The starting design was a 75-residue minibinder that lay with its first and third helices against a Grimontia protein of the ADP-ribosylglycohydrolase family. All structures and binding effects described here were computed, and none came from experiment.

Target sequence: MKGSCLCGAVQYEVKKLSSPITHCSCSACRKSNGAAFNTAAAVLPEDFQWLKGEEKVSQFESSPGTKRHFCSVCGSPLVKMKKGGAFHALRVASLDEDPGQIPELRIWKSDEVSWLSYEHDMPQYDEWQPGR

Starting binder: MSASDMHLEFKKLLQYLQNQEDKTKKMKRHMKLIRKNMKIARKLMKKEGNLSGAEQKEKAEVRRVLVPIIMEYIQ

Co-folded model of the target and the binder:
Amino acid sequence: MKGSCLCGAVQYEVKKLSSPITHCSCSACRKSNGAAFNTAAAVLPEDFQWLKGEEKVSQFESSPGTKRHFCSVCGSPLVKMKKGGAFHALRVASLDEDPGQIPELRIWKSDEVSWLSYEHDMPQYDEWQPGR
Amino acid sequence: MSASDMHLEFKKLLQYLQNQEDKTKKMKRHMKLIRKNMKIARKLMKKEGNLSGAEQKEKAEVRRVLVPIIMEYIQ
């Protein structure tokens, strides 16, 4: 499976996911992805490789030995790596192909923002809302 | 996950844990669980597609053990 950043400068390949797809609502995931939660899965280091633009990958060390990798051109978050860790944590939404799995776990729900709710009727549009 | 996928993930986790220089009590407990469930997954993968109801329940229990261990080592 291939994935990429928004601008296309960085491309990667993963051979398979090594876990269920997870939604994580911890504050680090929310802030680093600019979203209410991160959609992630474990990937073995040997199953991940950069295909294009590795030199344009920047990183932020969010805790000792843990680096969040993103495109320096467009800012797209791509993968979290831990030094000596068993797995990388892939940003699954950056895949360009269907992973063949659905989300199965919600973790760090205690950190979930209070305003996230789908318990009300929400209009759904395939594209822009009407009048756009 | 298939029994074959779970067997492979147990094998990779076991290799990772065996290669750690300083093993915690938790790591040693995980290695014991991995060895037990890896044998079960290997048995089940030989019959994938023909599992009985009891064997399907056993496969679900193997996954219930595997997923929390993976989630511990994704951090």
């Amino acid at each position: 499976m291939k994935g990429s950043c928004l601008c296309g400068a960085v491309q990667y390949e993963v051979k398979k996911l090594s876990s269920p797809i997870t939604h994580c609502s911890c504050s680090a995931c929310r802030k680093s992805n600019g979203a209410a939660f991160n959609t992630a899965a474990a990937v073995l280091p040997e199953d991940f490789q950069w295909l294009k633009g590795e030199e344009k990958v920047s990183q932020f060390e969010s805790s000792p030995g843990t680096k969040r990798h993103f495109c320096s051109v467009c800012g797209s978050p791509l993968v979290k790596m831990k030094k000596g860790g068993a797995f990388h944590a892939l940003r699954v939404a950056s895949l360009d192909e269907d992973p063949g799995q659905i989300p199965e776990l919600r973790i760090w729900k205690s950190d979930e923002v209070s305003w996230l709710s789908y318990e009300h009727d929400m209009p759904q549009y395939d594209e822009w809302q009407p009048g756009r | 996950m298939s029994a074959s996928d779970m067997h492979l993930e147990f094998k990779k986790l076991l290799q990772y844990l065996q290669n750690q220089e300083d093993k915690t009590k938790k790591m040693k407990r995980h290695m014991k669980l991995i060895r037990k469930n890896m044998k079960i997954a290997r048995k089940l993968m030989k019959k994938e597609g023909n599992l009985s109801g009891a064997e399907q329940k056993e496969k679900a229990e193997v996954r219930r053990v595997l997923v929390p261990i993976i989630m511990e080592y994704i951090q």

On helix 1, binder E9 formed a salt bridge with target K16 and a hydrogen bond with S18. Binder K12 paired with target E46 beside L44, binder L13 touched target F87, and binder Y16 lay along the target's G84–A86 loop. On helix 3, binder R63 paired with target E104, while binder V67 and M71 rested on target P20 and T22, respectively. Binder I70 and Y73 met target F87, and binder I74 covered target A42 and A89.

## Variant 1: position 63

Mutating R to E at position 63 was a predicted regression from the parent sequence, the best design so far. The variant could not be placed reliably on the target. Replacing a positive side chain with a negative one probably turned the attraction to target E104 into repulsion.

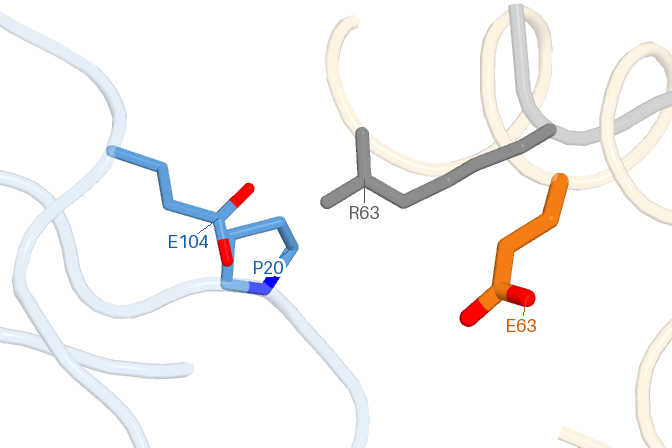
R to E at binder position 63 near target P20 and E104, with the old side chain gray, the new one orange and target residues blue. The close-ups each come from a single predicted structure, whose polar contacts are dashed; the text counts only contacts that most of the models share.

## Variant 2: position 71

With M to Y introduced at position 71, predicted affinity fell. Flexible methionine had rested on target T22. The stiffer tyrosine may have fitted poorly there, but the variant yielded no dependable binding geometry to confirm this.

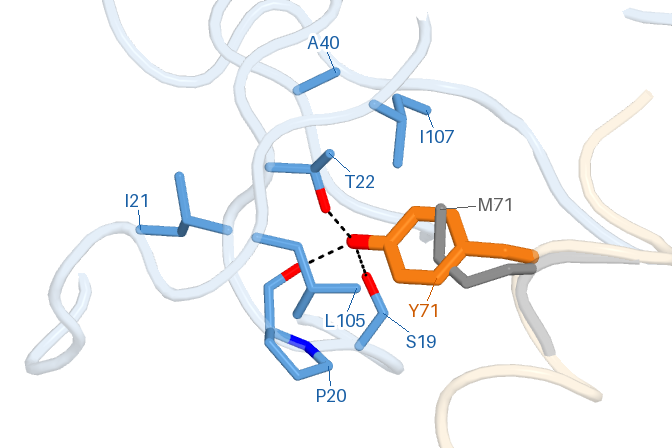
M to Y at binder position 71 near target T22, A40 and L105.

## Variant 3: positions 12, 70 and 73

The variant with K to F at position 12, I to Y at 70 and Y to R at 73 was predicted to bind worse and was dropped. Its placement was uncertain. It removed the charge that paired with target E46 and altered two neighbors of target F87, so no single cause could be assigned.

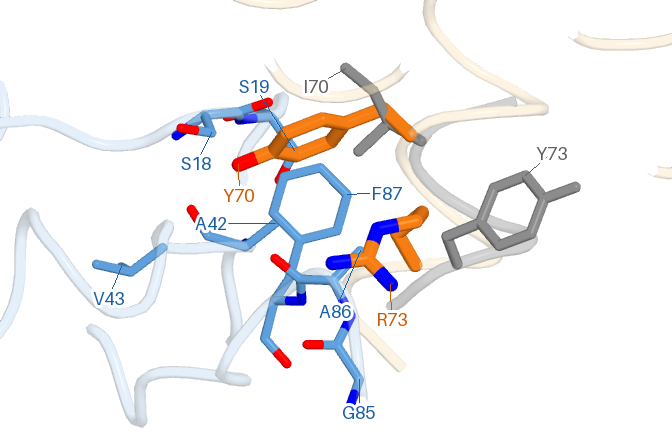
I to Y at binder position 70 and Y to R at 73, overlaid on the parent's pose near target A42 and F87.

## Variant 4: positions 13, 63 and 70

Compared with the parent sequence, the binder carrying L to Y at position 13, R to K at 63 and I to E at 70 lost predicted affinity. No trustworthy complex emerged. Lysine preserved the charge facing target E104, so the likelier problem was placing polar groups, especially glutamate, where aliphatic side chains had met target F87.

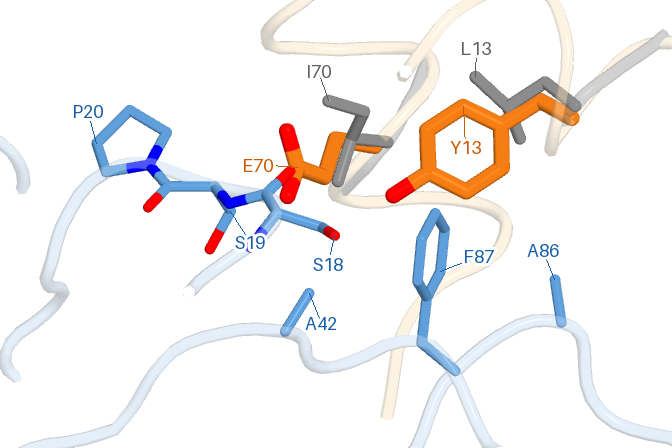
L to Y at binder position 13 and I to E at 70, overlaid on the parent's pose near target S18 and F87.

## Variant 5: positions 16, 67 and 75

With Y to L at position 16, V to Q at 67 and Q to E at 75, the modelled interaction lost strength. The binding mode was unresolved. Leucine could not reproduce tyrosine's hydrogen bond to the target G84 backbone, and glutamine put a polar group by target P20. Any attraction between the new glutamate and target K80 or K82, which binder Q75 had only grazed, apparently failed to compensate.

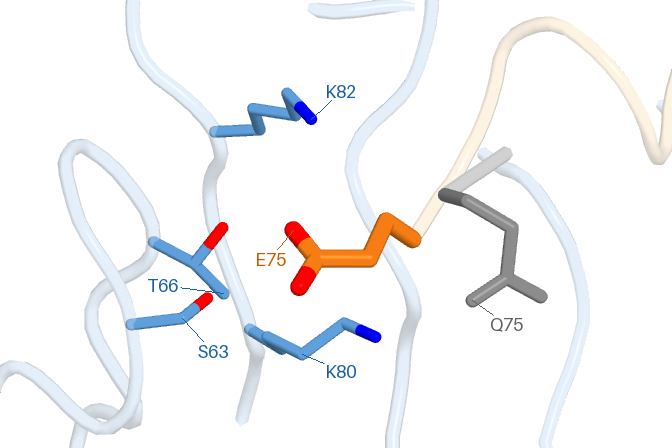
Q to E at binder position 75, overlaid on the parent's pose near target K80 and K82.

## Variant 6: positions 12, 63 and 70

The form with K to W at position 12, R to Y at 63 and I to Y at 70 was predicted to grip less tightly. It had no well-defined position on the target. Uncharged rings could not sustain the salt bridges to target E46 and E104, and tyrosine may also have crowded target F87.

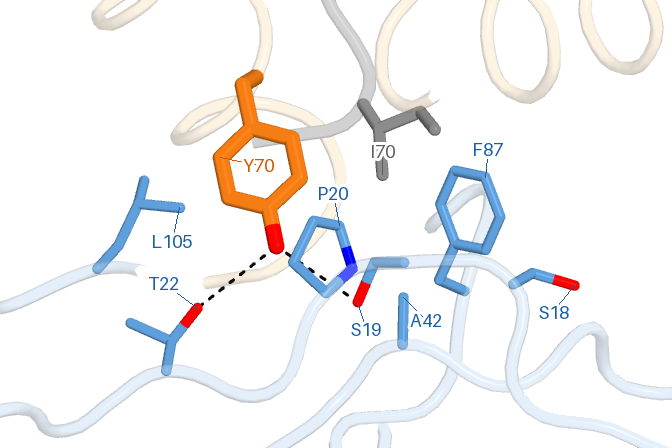
I to Y at binder position 70 near target P20, A42 and F87.

## Variant 7: position 61

Mutating E to R at position 61 was a predicted improvement, and this variant became the parent sequence. Neither side chain touched the target consistently, so the contacts did not explain the gain. An indirect effect of the charge reversal was possible.

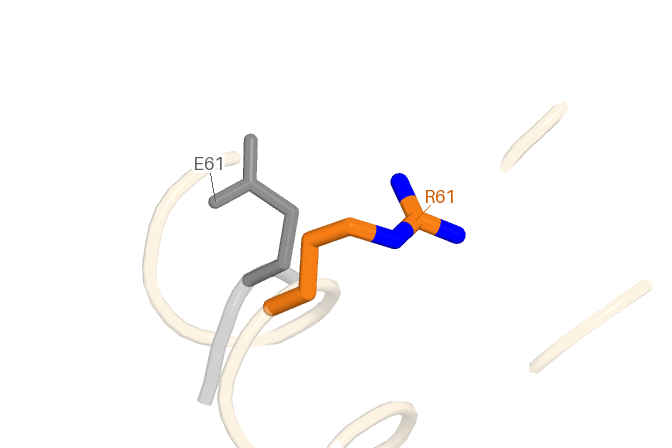
E to R at binder position 61, with no target residue close enough to draw.

## Variant 8: position 71

With M to W introduced at position 71, predicted affinity fell sharply. Methionine had touched target T22 and L105 in this parent, whereas the variant could not be positioned with confidence. The bulky ring was apparently not accommodated in this sequence context.

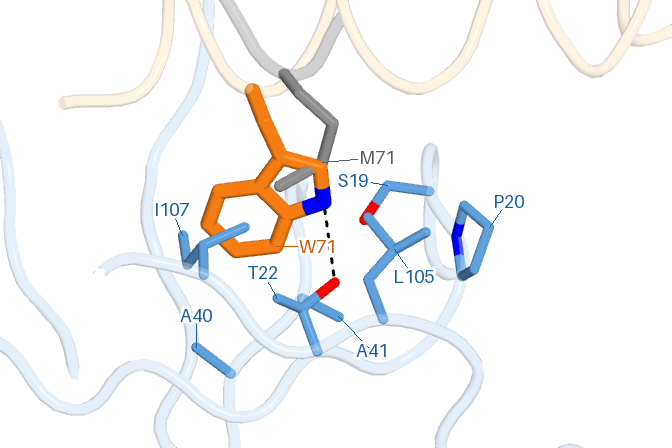
M to W at binder position 71 near target T22, L105 and I107.

## Variant 9: positions 9, 63 and 64

The variant with E to Y at position 9, R to K at 63 and R to A at 64 was predicted to bind far better and was kept as the parent sequence. Binder Y9 retained the hydrogen bond to target S18 and added contact with L44 and F87, while binder D5 took over the salt bridge to target K16. Binder K63 only brushed target E104, and position 64 remained without a steady partner. Binder Y16 shifted toward target K82, losing its hydrogen bond to G84.

Tyrosine's ability to cover nonpolar surface while still hydrogen bonding was a plausible source of the gain, although no variant isolated it.

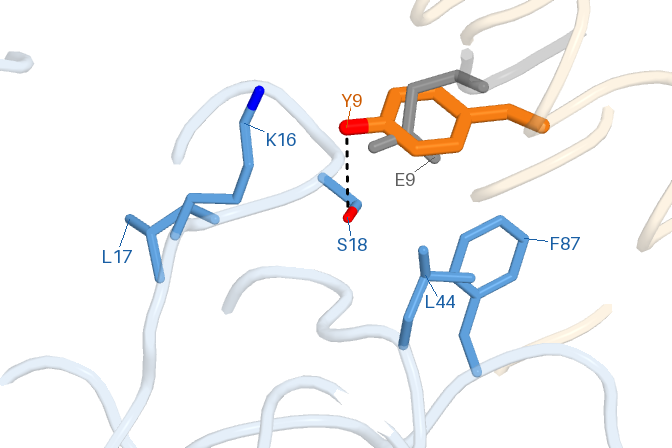
E to Y at binder position 9 near target K16, S18, L44 and F87.

## Variant 10: positions 9, 71 and 75

Compared with the parent sequence, the binder carrying Y to Q at position 9, M to Q at 71 and Q to W at 75 showed a large loss of predicted affinity. Binder Q9 still reached target S18 and F87 but no longer L44. Binder Q71 moved from target T22 to I107, and binder W75 spread over target T22, A40, A89 and I107, giving up a backbone hydrogen bond to K82. The new tryptophan contacts seemingly could not offset the other changes.

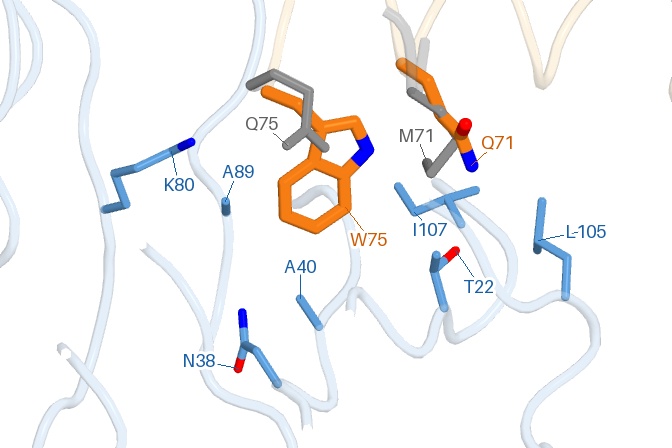
Q to W at binder position 75 and M to Q at 71 near target T22, A40, A89 and I107.

## Variant 11: position 51

With L to P at position 51, the modelled interaction kept about the same strength, and the parent sequence was retained. This binder loop residue had no steady target contact before or after, and loops often tolerate proline better than helices do.

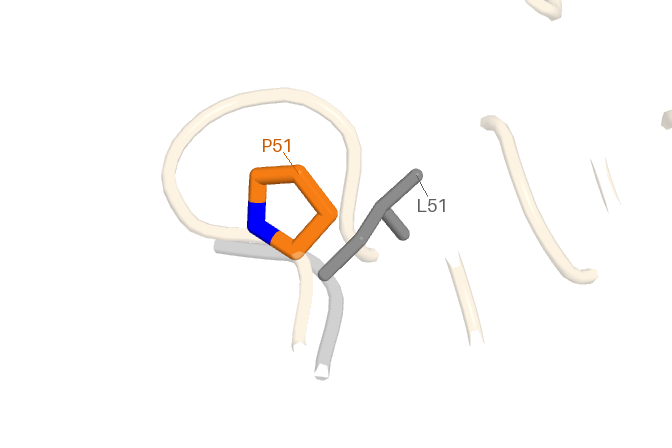
L to P at binder position 51, with no target residue close enough to draw.

## Variant 12: positions 13, 73 and 74

The form with L to F at position 13, Y to W at 73 and I to L at 74 was predicted to grip far less tightly. No reliable arrangement was found. In the parent, binder L13 had met target F87, the backbone of binder Y73 had bonded to target K82, and binder I74 had fitted against target A42, F87 and A89. All three replacements were hydrophobic, suggesting that size and shape mattered here too.

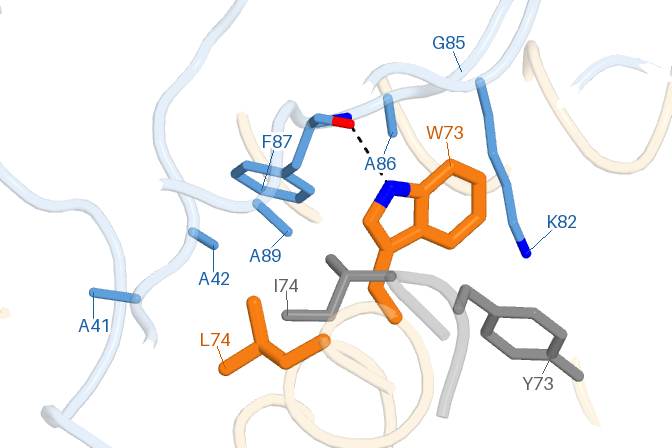
I to L at binder position 74 and Y to W at 73 near target A42, K82, F87 and A89.

## Variant 13: positions 5, 8 and 16

Mutating D to S at position 5, L to A at 8 and Y to F at 16 was a predicted regression. Serine lost the salt bridge to target K16, and alanine lost a slight contact with target L44. Phenylalanine stayed on target G84 and G85 but left K82, which also lost its bond to the binder Q75 backbone. These losses presumably outweighed a restored salt bridge between binder K63 and target E104.

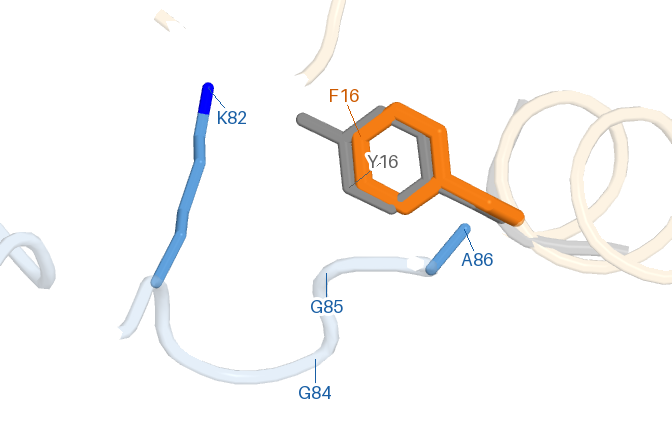
Y to F at binder position 16 near target K82, G84 and G85.

## Variant 14: positions 11, 12 and 71

With K to E at position 11, K to R at 12 and M to W at 71, predicted affinity rose, and the variant became the parent sequence. Position 11 had no steady target contact either way. Binder R12 kept the salt bridge to target E46 but left L44. Binder W71 hydrogen bonded to target T22 and extended across A40, A41 and I107. Binder Y16 gained a hydrogen bond to target K82 and binder K63 paired with target E104, although binder I74 lost a backbone bond to target K80.

The same tryptophan had fared badly in variant 8. Its fit therefore seemed to depend on the accompanying mutations or those inherited from variant 9, and it could not be credited alone.

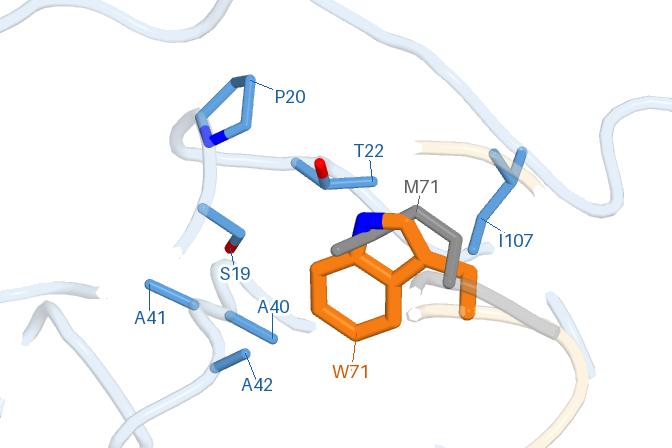
M to W at binder position 71 near target T22, A40, A41 and I107.

## Variant 15: position 12

The variant with R to H at position 12 was predicted to bind far worse and was dropped. Histidine, shorter and mostly neutral, lost the salt bridge to target E46. It instead touched target L44, A86 and F87 and bonded to the A86 backbone. Binder Y9 and Y16 also lost their hydrogen bonds to target S18 and K82, respectively. This single mutation suggested that a long, positive side chain helped hold helix 1 in place.

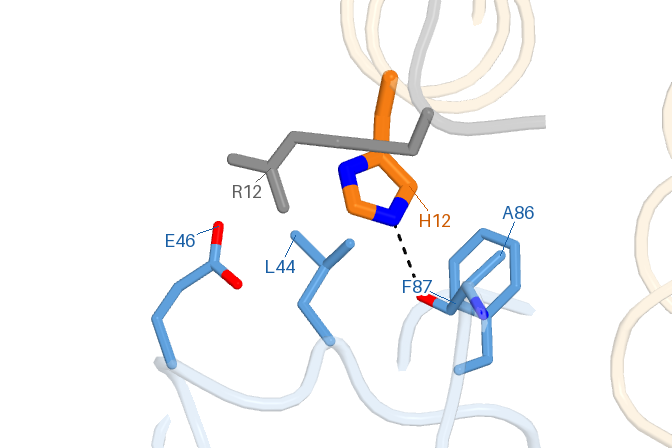
R to H at binder position 12 near target L44, E46, A86 and F87.

## Variant 16: positions 5, 67 and 74

Compared with the parent sequence, the binder carrying D to Q at position 5, V to I at 67 and I to Y at 74 showed a large loss of predicted affinity. Glutamine gave up the salt bridge to target K16, and isoleucine kept target P20 but lost L105. Tyrosine traded target H88 for A41. Binder W71 also shifted from target A40 toward L105, and binder K63 lost its pairing with target E104, so the larger side chains may have displaced helix 3.

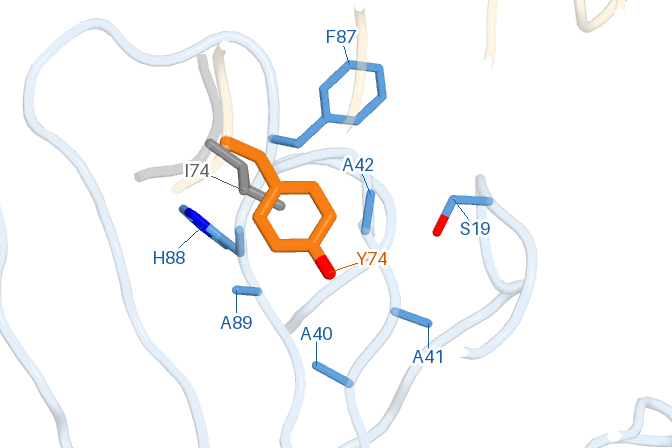
I to Y at binder position 74 near target A41, A42, F87 and A89.

## What the target wanted from a binder

The best design was variant 14, which had a confidently modelled interface and was predicted to bind far better than the start. It carried Y9, E11, R12, R61, K63, A64 and W71.

Final binder: MSASDMHLYFERLLQYLQNQEDKTKKMKRHMKLIRKNMKIARKLMKKEGNLSGAEQKEKARVKAVLVPIIWEYIQ

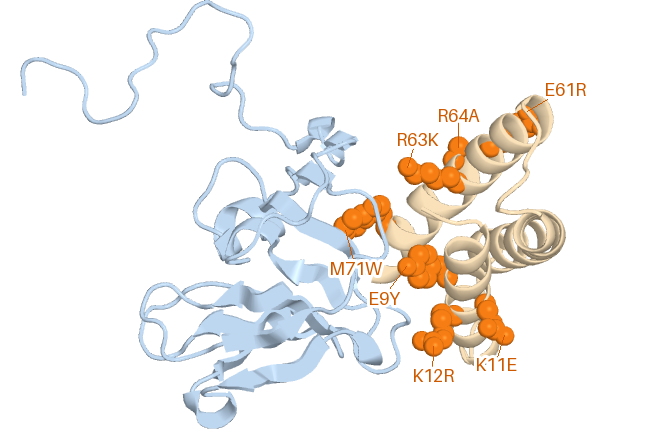
The final complex, with the target pale blue, the binder pale orange and side chains that differ from the start as orange spheres.

On binder helix 1, the predictions favored an acid at position 5 for target K16 and a long, positive side chain at 12 for target E46. They also favored tyrosine at 9 for target S18, L44 and F87, and at 16 for target K82 and the neighboring loop. Binder L13 joined I70 and I74 of helix 3 in an aliphatic cluster around target F87.

Elsewhere on helix 3, the predictions favored a positive residue at 63 for target E104 and valine at 67 for target P20. Tryptophan at 71 suited the surface around target T22 only in the later sequence context. Terminal binder Q75 supplied hydrogen bonds to target K80 and K82. Many of these preferences rested on combined mutations and so remained tentative.

The predictions argued against removing the charges at binder positions 5, 12 and 63, against enlarging, reshaping or charging the aliphatic residues around target F87, and against trading a salt bridge for extra surface contact.